Student: The target is the N-acetyltransferase GCN5 from Rhodobacterales: MDVRIRPLVRDDSAAVGRIFFLAVHEGTRTAYTAAERLAWAGETIDLASWATRVAQLQGRVAELNGEPVGVMTIDARGYIDLAFVLPSCAGRGIGARLLRACAARAADLGATALSAHASLVARPFFEAQGWHVEAQEIVERRGVPLRRFRMTGPLPTDR

The starting design is a 65-residue minibinder: GVTQKEFDEAFEKNYEKNVALLMREKSKVPDPSIELTAAFMWSEKEKGFVLKISGPGLPEVEFKL

The predicted pose of the binder on its target:
């Protein structure tokens, strides 16, 4: 089995939507209720919305045997908007590889630190990468409170 | 300062209060599509925990906890 990390492109929008939907609905069951997951990811995948959103994002896609299985986005300030791996592919180091690629790109763009809003499930991943919690947040989505964490992390010192 | 453990414990202790504050502020917003965020953090200025509630196009409101 071969994992390849490549640039995110506009044509990935359907795959990104699918990865996000499955990661939330299936991948966060241990930490979020069904109502919370519905409020976060919706009932269906809104492909038009994902096409618009992905067109404005930069990042990396992880492929396993040619199939997109993970996505991470990053901007020039070092902010990670999306960081998701298919639940079936969790625990294989794919998130760490995506983060390393995104961090290298952010450093090239002049970022001095990395940041994200992490879910309950994502927080341990970021902490293992040396990140820290700056704030704990409750976001309201369609009347449903959802927990998340504002986190910051270092850029790699060895590129 | 505050350790991460102390921070996490304070958040859990205040969680129901923080949710209640967030939902009360939400009820004051006439447009239900505007989604609010409550950020729980240590304030060095206040030397204590604060809750900051914000949303698109709205002024931030701060509660000392």
């Amino acid at each position: 089995m071969d994992v390849r990390i490549r640039p995110l492109v506009r044509d990935d929008s359907a795959a990104v939507g699918r990865i996000f939907f499955l990661a939330v609905h299936e991948g966060t069951r241990t930490a979020y209720t069904a109502a919370e997951r519905l409020a976060w990811a919706g009932e269906t995948i809104d492909l038009a919305s994902w096409a618009t959103r992905v067109a404005q994002l930069q990042g990396r896609v992880a492929e396993l045997n040619g199939e997109p299985v993970g996505v991470m986005t990053i901007d020039a300030r070092g902010y990670i908007d999306l960081a998701f791996v298919l639940p079936s592919c969790a625990g294989r180091g794919i998130g760490a590889r995506l983060l390393r690629a995104c961090a290298a790109r952010a450093a090239d763009l002049g970022a001095t630190a990395l940041s994200a809003h992490a879910s309950l499930v994502a927080r341990p991943f970021f902490e293992a990468q040396g990140w820290h919690v700056e704030a704990q947040e409750i976001v309201e989505r369609r009347g449903v409170p959802l927990r998340r964490f504002r986190m910051t992390g270092p850029l790699p010192t060895d590129r | 300062g505050v350790t991460q453990k102390e921070f996490d414990e304070a958040f859990e202790k205040n969680y129901e209060k923080n949710v209640a504050l967030l939902m009360r502020e939400k009820s004051k917003v006439p447009d239900p599509s505007i989604e609010l965020t409550a950020a729980f953090m240590w304030s060095e200025k206040e030397k204590g925990f604060v809750l900051k509630i914000s949303g698109p196009g709205l002024p931030e409101v701060e509660f000392k906890l």

Where do they meet?

Tutor: Mainly along the target's strands, from Val133 to Arg150, with Arg123 on a nearby helix. The binder's first strand pairs with the target, backbone to backbone: Leu36 with Glu140, Ala38 with Ile138, and Phe40 with Gln136. Its first helix lies across the same stretch. Residues numbered above 65 always belong to the target. All structures and effects on binding here are computed predictions, not measurements.

Student: What do F11T, V19S, M23Y and E35W together do to affinity? In the binder, Phe11 touches Gln136, Ile138 and Arg147; Val19 touches Ile138 and Pro145; Met23 meets Gly143; and Glu35 lies against Glu140 and salt-bridges Arg141.

Tutor: They lower predicted affinity sharply, so the start remains the parent sequence. Tyr23 reaches Glu140 and Pro145, but Thr11 keeps only Gln136, Ser19 grazes Ile138, and Trp35 loses the salt bridge. Lost packing and lost charge pairing may both contribute.

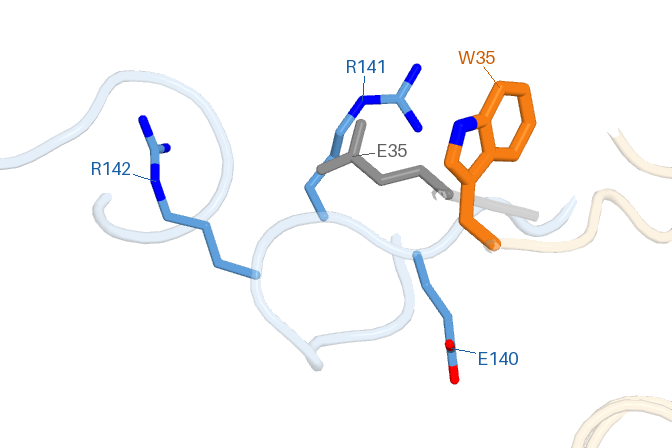
E35W, with the old side chain gray, the new one orange, and target Glu140, Arg141 and Arg142 blue. These views use one predicted model apiece and draw its polar contacts as dashes; the description keeps to bonds found in a majority of the models.

Student: Binder Asn18 only brushes target Ile138. Would you keep the N18I variant or drop it?

Tutor: Keep it; predicted binding improves, and it becomes the parent sequence. Ile18 rests against Ile138, a nonpolar partner that probably suits it better than it suits an amide. Nearby contacts shift too, with binder Met23 moving from Gly143 to Pro145 and Val19 leaving Ile138.

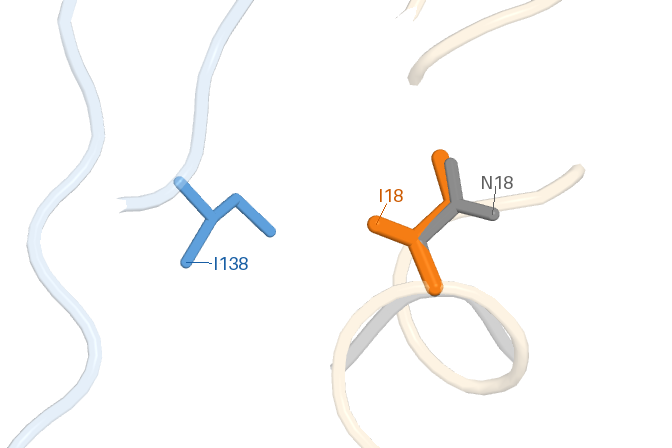
N18I beside target Ile138.

Student: What would you expect from F7M, E12D, Y15F and L22S? Phe7 covers target Glu134, Ala135 and Gln136, Glu12 salt-bridges Arg147, Tyr15 touches Ile138, and Leu22 touches Ile138 and Glu140.

Tutor: Expect much weaker binding. Met7 keeps only Glu134, the shorter Asp12 hardly reaches Arg147, and Ser22 has no lasting contact, though Phe15 still meets Ile138. Several losses coincide, so this variant cannot apportion the blame.

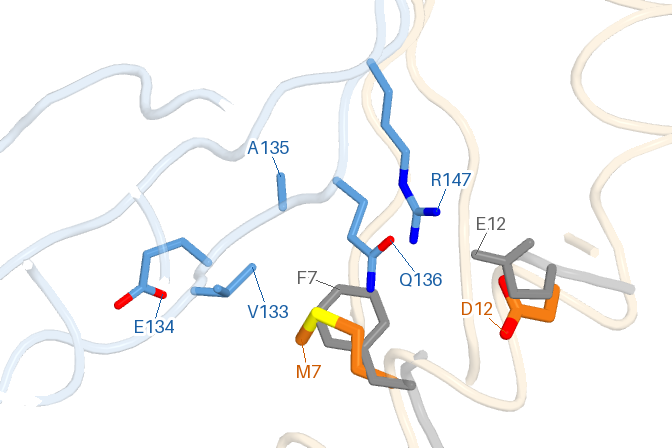
F7M and E12D with target Val133 through Gln136 and Arg147.

Student: Binder Val19 sits against target Pro145. Should I worry about V19L?

Tutor: No, it seems to leave predicted binding about the same, and the parent sequence keeps valine. Leu19 also sits against Pro145, while binder Leu22 loses Glu140. The extra carbon apparently adds nothing useful.

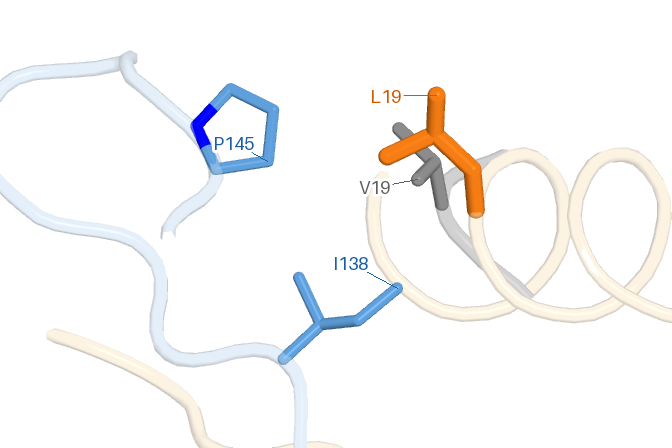
V19L near target Ile138 and Pro145.

Student: Is binding lower or higher after F7Y? The binder's Phe7 ring lies over Glu134, Ala135 and Gln136.

Tutor: Lower, by prediction. Tyr7 only skims Ala135 and Gln136, and binder Met41 loses its contact with Ala135. The added hydroxyl may be hard to accommodate where the ring lies close against the strand.

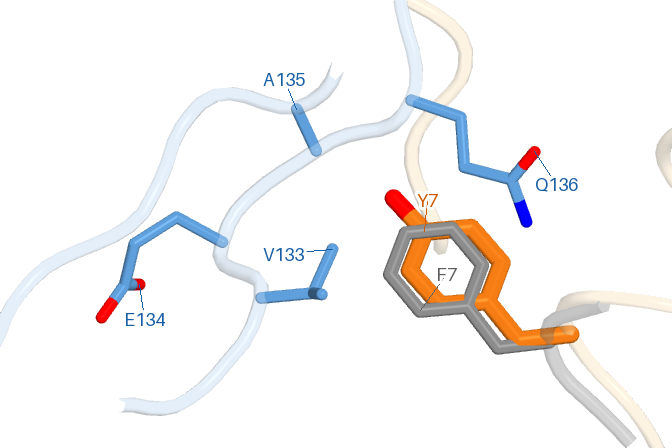
F7Y beside target Val133 through Gln136.

Student: Binder Asp8 salt-bridges Arg123 and hydrogen-bonds to Gln136. What does D8E do to affinity?

Tutor: It lowers the modelled affinity. Glu8 retains the salt bridge but loses the hydrogen bond. The charge is unchanged, so aspartate's shorter reach is probably what lets it serve both partners.

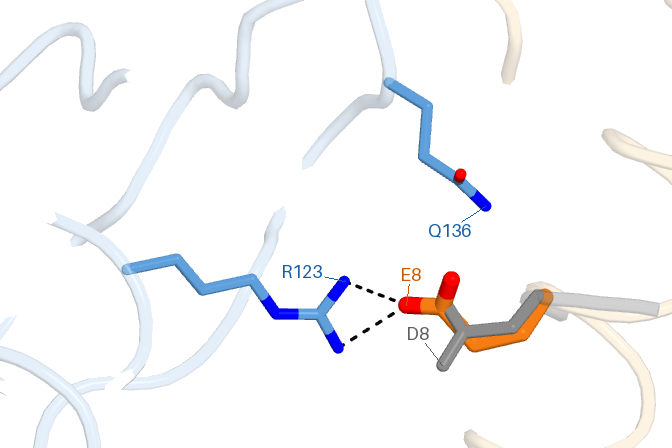
D8E with target Arg123 and Gln136.

Student: Would you keep or drop L22S on its own? That leucine rests on target Ile138 and Glu140.

Tutor: Drop it; predicted binding suffers badly. Ser22 makes no stable contact, binder Val19 and Met23 both leave Pro145, and Met23 also leaves Glu140. Leucine's nonpolar bulk likely seats this whole part of the helix.

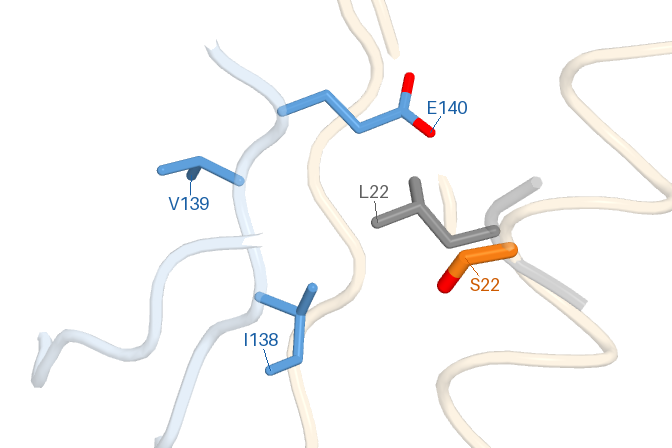
L22S near target Ile138, Val139 and Glu140.

Student: What should I expect from L22M, T37E, A38V and A39E? Leu22 touches Ile138 and Glu140, Thr37 and Ala39 touch Glu137, and Ala38 pairs with the backbone of Ile138.

Tutor: Expect far weaker binding. Glu37 and Glu39 gain salt bridges to Arg148 and Arg150, respectively, but both sit near the negative Glu137. Met22 loses Glu140, while Val38 keeps the backbone bond. Repulsion and poorer helix packing may outweigh the new bridges.

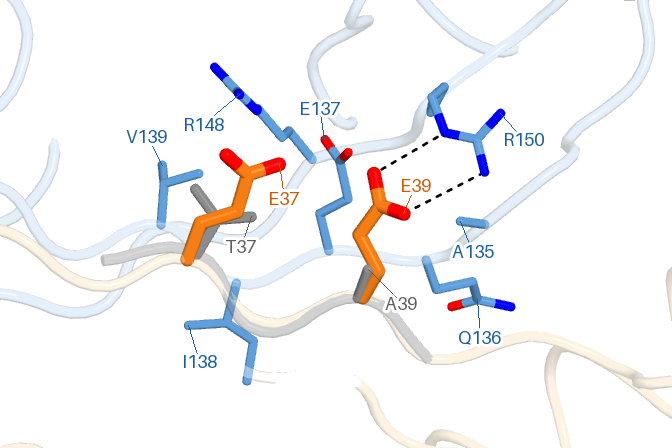
A39E and T37E with target Glu137, Val139, Arg148 and Arg150.

Student: Should I be concerned about F7H, L22Y, K26Y and T37W? Phe7 spans target Glu134 to Gln136, Leu22 meets Ile138 and Glu140, Lys26 salt-bridges Glu140, and Thr37 touches Glu137.

Tutor: Yes, binding is predicted to worsen greatly. Both tyrosines hydrogen-bond to Glu140, but that salt bridge is gone, and His7 and Trp37 make only glancing contact. Binder Tyr15 and Ile18 also leave Ile138, perhaps displaced as the bulkier Tyr22 settles there.

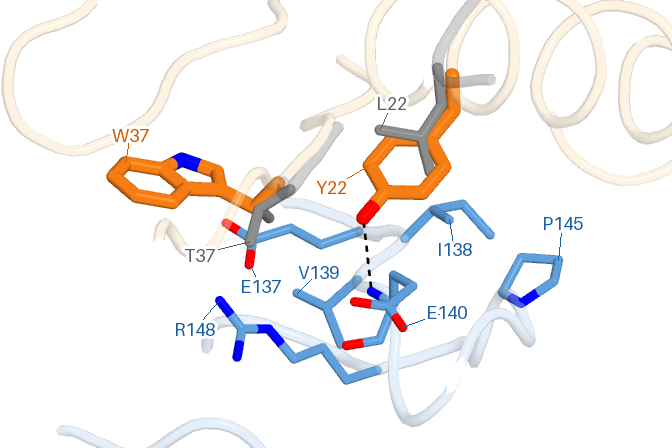
L22Y and T37W with target Glu137 through Glu140, Pro145 and Arg148.

Student: Is binding lower or higher with F11L, M23I, E35Q and L36M? Phe11 contacts Gln136, Ile138 and Arg147, Met23 contacts Glu140 and Pro145, Glu35 salt-bridges Arg141, and Leu36 pairs with Glu140.

Tutor: Much lower, as computed. Leu11 retains only Gln136, Ile23 falls out of contact, and Gln35 trades the salt bridge for contact with Val139. Met36 preserves the backbone bond. Leucine may lack the ring's breadth at position 11, though its effect isn't isolated.

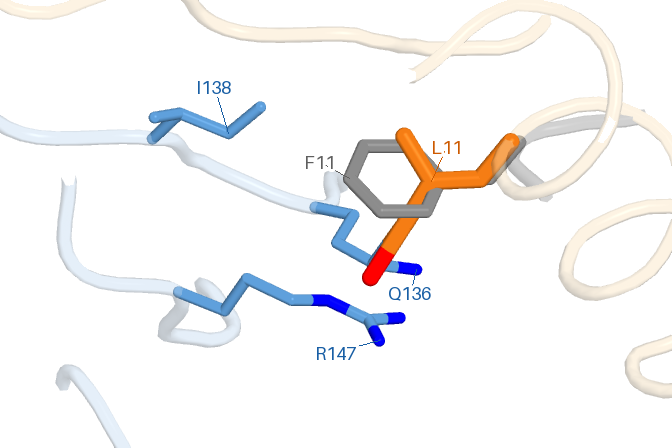
F11L beside target Gln136, Ile138 and Arg147.

Student: What do F11K, Y15H, K26M and L36T do to affinity? Phe11 and Tyr15 share target Ile138, while Lys26 holds Glu140 by charge and Leu36 holds it by backbone.

Tutor: They lower predicted affinity steeply. No reliable bound arrangement emerges, so there are no new contacts to read. Putting lysine near the nonpolar Ile138 and positive Arg147 is one plausible problem.

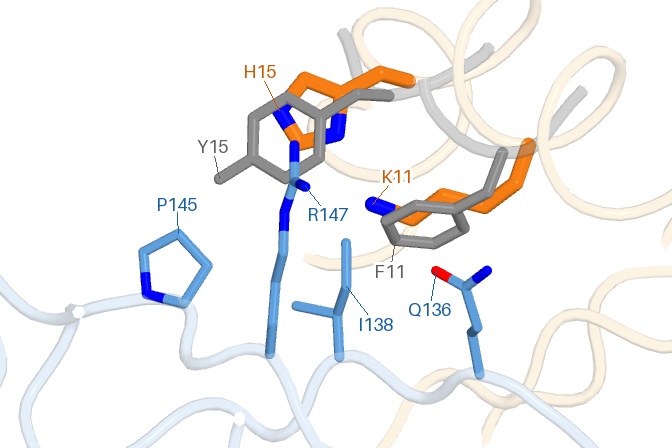
F11K and Y15H with target Gln136, Ile138, Pro145 and Arg147.

Student: Would you keep or drop the variant with F7L, E9K, M23F and F63Y? Phe7 covers Glu134 to Gln136, Met23 touches Glu140 and Pro145, and binder Glu9 and Phe63 have no regular target partner.

Tutor: Either way; predicted binding hardly shifts, and the parent sequence stays. Leu7 keeps only Gln136, Phe23 adds Gly143 to methionine's contacts, and Lys9 and Tyr63 remain off the interface. A gain and a loss might be cancelling.

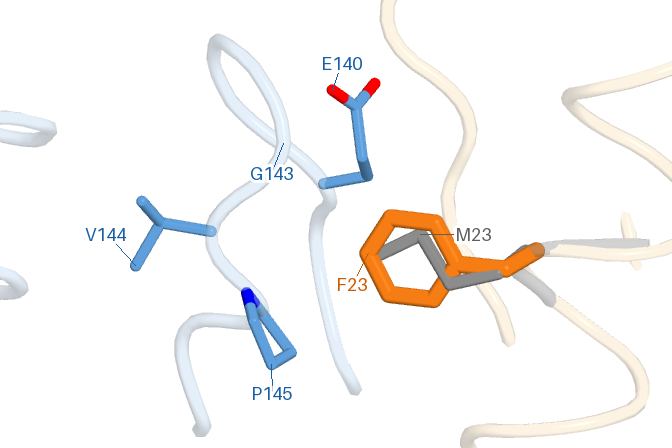
M23F near target Glu140, Gly143, Val144 and Pro145.

Student: What would you expect with E12R, I18K, A39K and F40M? Glu12 salt-bridges target Arg147, Ile18 touches Ile138, Ala39 touches Glu137, and Phe40 pairs with Gln136.

Tutor: Expect much weaker binding. The binder cannot be placed with confidence, so contacts offer no explanation. Chemically, Arg12 could repel Arg147, and Lys18 would bring a charge to a nonpolar contact.

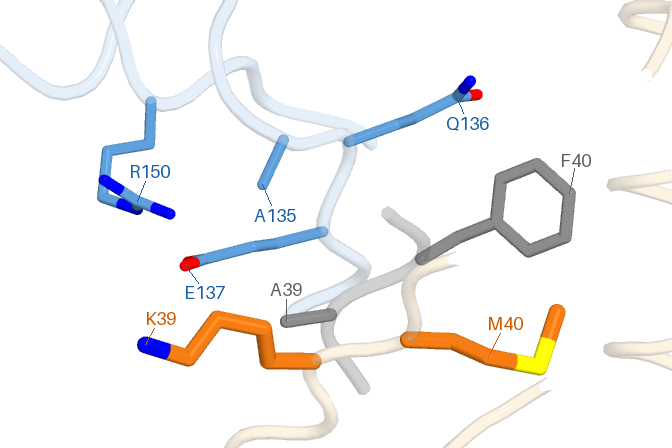
A39K and F40M with target Ala135, Gln136, Glu137 and Arg150.

Student: Are Y15H, L22D, L36Y and A39V cause for worry? Tyr15 and Leu22 touch target Ile138, Leu22 and Leu36 meet Glu140, and Ala39 touches Glu137.

Tutor: Yes, predicted binding is far worse. The complex is too uncertain to assign contacts. Asp22 is a reasonable suspect, since it replaces leucine's nonpolar bulk with a negative charge near Glu140, but the other edits could contribute.

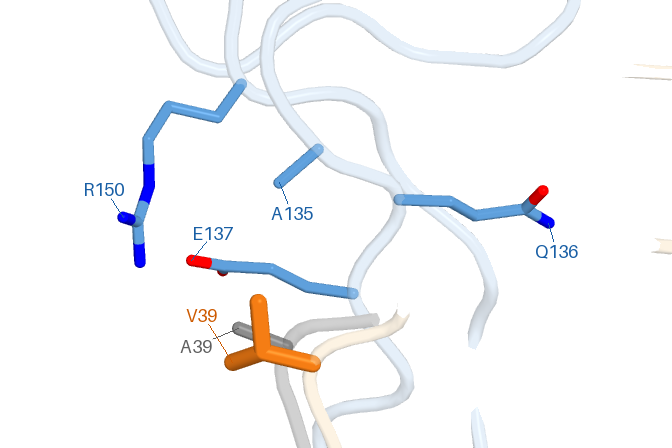
A39V beside target Ala135, Gln136, Glu137 and Arg150.

Student: Is binding lower or higher after Q4A, M23F, I34T and L65M? Gln4 grazes Arg123, Val133 and Gln136, Met23 rests on Glu140 and Pro145, Ile34 brushes Glu140, and Leu65 has no lasting target contact.

Tutor: Higher, by prediction, and all four edits enter the parent sequence. Phe23 covers Gly143 as well as Glu140 and Pro145, while Ala4 and Thr34 remain marginal and Met65 stays off the interface. The broader ring contact is a tempting explanation, this time with Phe7 retained, but no variant tests M23F alone.

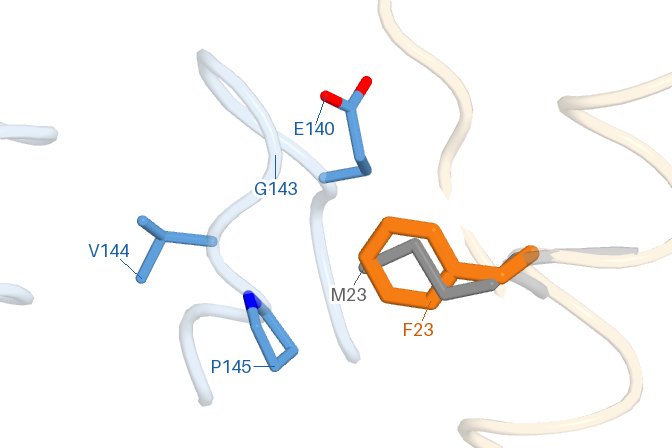
M23F with target Glu140 and Gly143 through Pro145.

Student: What do D8E, E12K, L36N and F40Q do to affinity? Asp8 holds Arg123 and Gln136, Glu12 now only brushes Arg147, and Leu36 and Phe40 pair with Glu140 and Gln136.

Tutor: They cut modelled affinity severely. Glu8 bridges Arg123 and Arg147 but loses the Gln136 hydrogen bond, Lys12 finds no partner, and binder Phe7 loses Val133 and Glu134. Both backbone bonds survive. D8E was unfavorable alone, and the polar strand replacements might also unsettle the binder's fold.

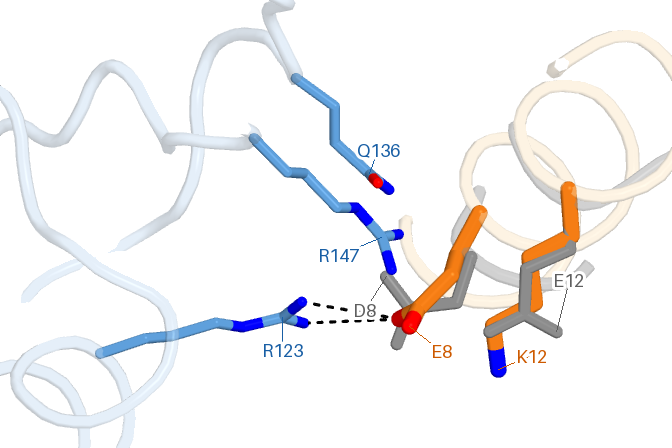
D8E and E12K with target Arg123, Gln136 and Arg147.

Student: Would you keep or drop F7N, F11E, F23S and T37R together? Phe7 spans Val133 to Gln136; Phe11 meets Gln136, Ile138 and Arg147; Phe23 covers Glu140, Gly143 and Pro145; and Thr37 touches Glu137.

Tutor: Drop them; predicted binding suffers heavily. Asn7 gains a backbone hydrogen bond with Gln136 and Glu11 salt-bridges Arg147, but Ser23 disengages and Arg37 sits near the positive Arg148. The new polar contacts probably cannot replace the packing of the rings.

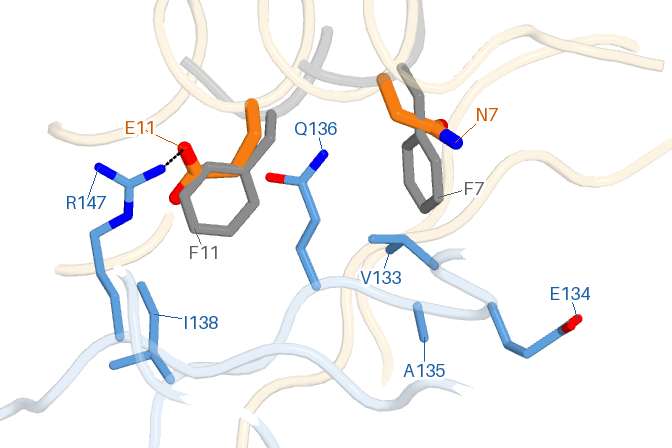
F11E and F7N with target Val133 through Gln136, Ile138 and Arg147.

Student: What would you expect from F11R, E12Y, F23M and F40L? Phe11 and Phe23 have those same contacts, Glu12 grazes Arg147, and Phe40 pairs with Gln136.

Tutor: Expect far weaker binding. Arg11 hydrogen-bonds to Gln136 but loses Ile138 and approaches the like-charged Arg147. Tyr12 has no stable contact, Met23 gives up Gly143, and Leu40 keeps the backbone bond. Repulsion and reduced packing likely combine.

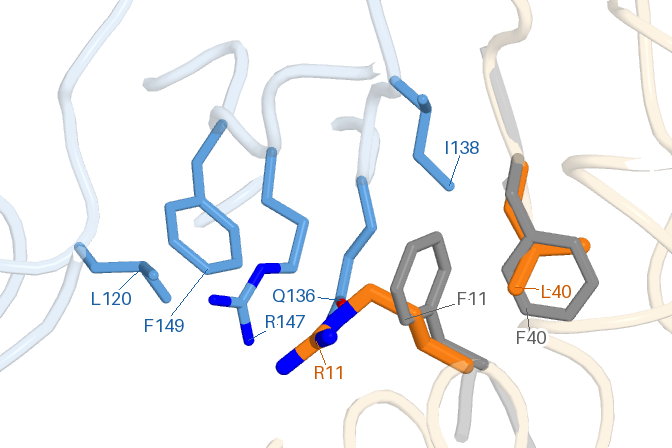
F11R and F40L with target Leu120, Gln136, Ile138, Arg147 and Phe149.

Student: Which design is best overall?

Tutor: The one carrying N18I plus Q4A, M23F, I34T and L65M. It is predicted to bind far better than the start, with a confidently modelled interface: GVTAKEFDEAFEKNYEKIVALLFREKSKVPDPSTELTAAFMWSEKEKGFVLKISGPGLPEVEFKM

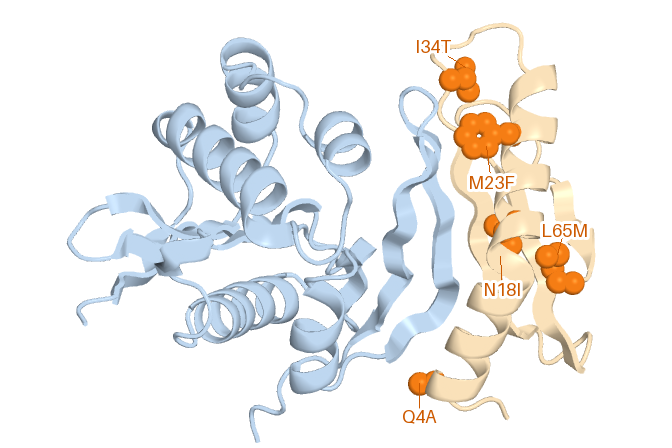
The whole final complex, with the target pale blue, the binder pale orange, and side chains that differ from the start as orange spheres.

Student: So what does this target want from a binder?

Tutor: The predictions favor a strand paired through binder positions 36, 38 and 40, beside a helix with a largely nonpolar face. On that helix, they favor Phe7 over target Val133 to Gln136, with Phe11, Tyr15 and Leu22 around Ile138. Valine or leucine at 19 suits Pro145, and phenylalanine at 23 covers the neighboring Gly143 too. Isoleucine beats asparagine at 18, although its Ile138 contact is not a steady feature of the final complex.

Around this packing, the favored design pairs binder Asp8 with Arg123 and Gln136, Lys26 with Glu140, and Glu35 with Arg141. Single edits support Phe7, Asp8, Ile18 and Leu22 most directly; the other preferences rest mostly on combined edits.

The predictions argue against serine at 22, an added hydroxyl at 7 and a longer acid at 8. Less certainly, they disfavor smaller or charged residues at 11, and acids at 37 and 39 beside target Glu137. No variant that gains a salt bridge while giving up helix packing comes out ahead.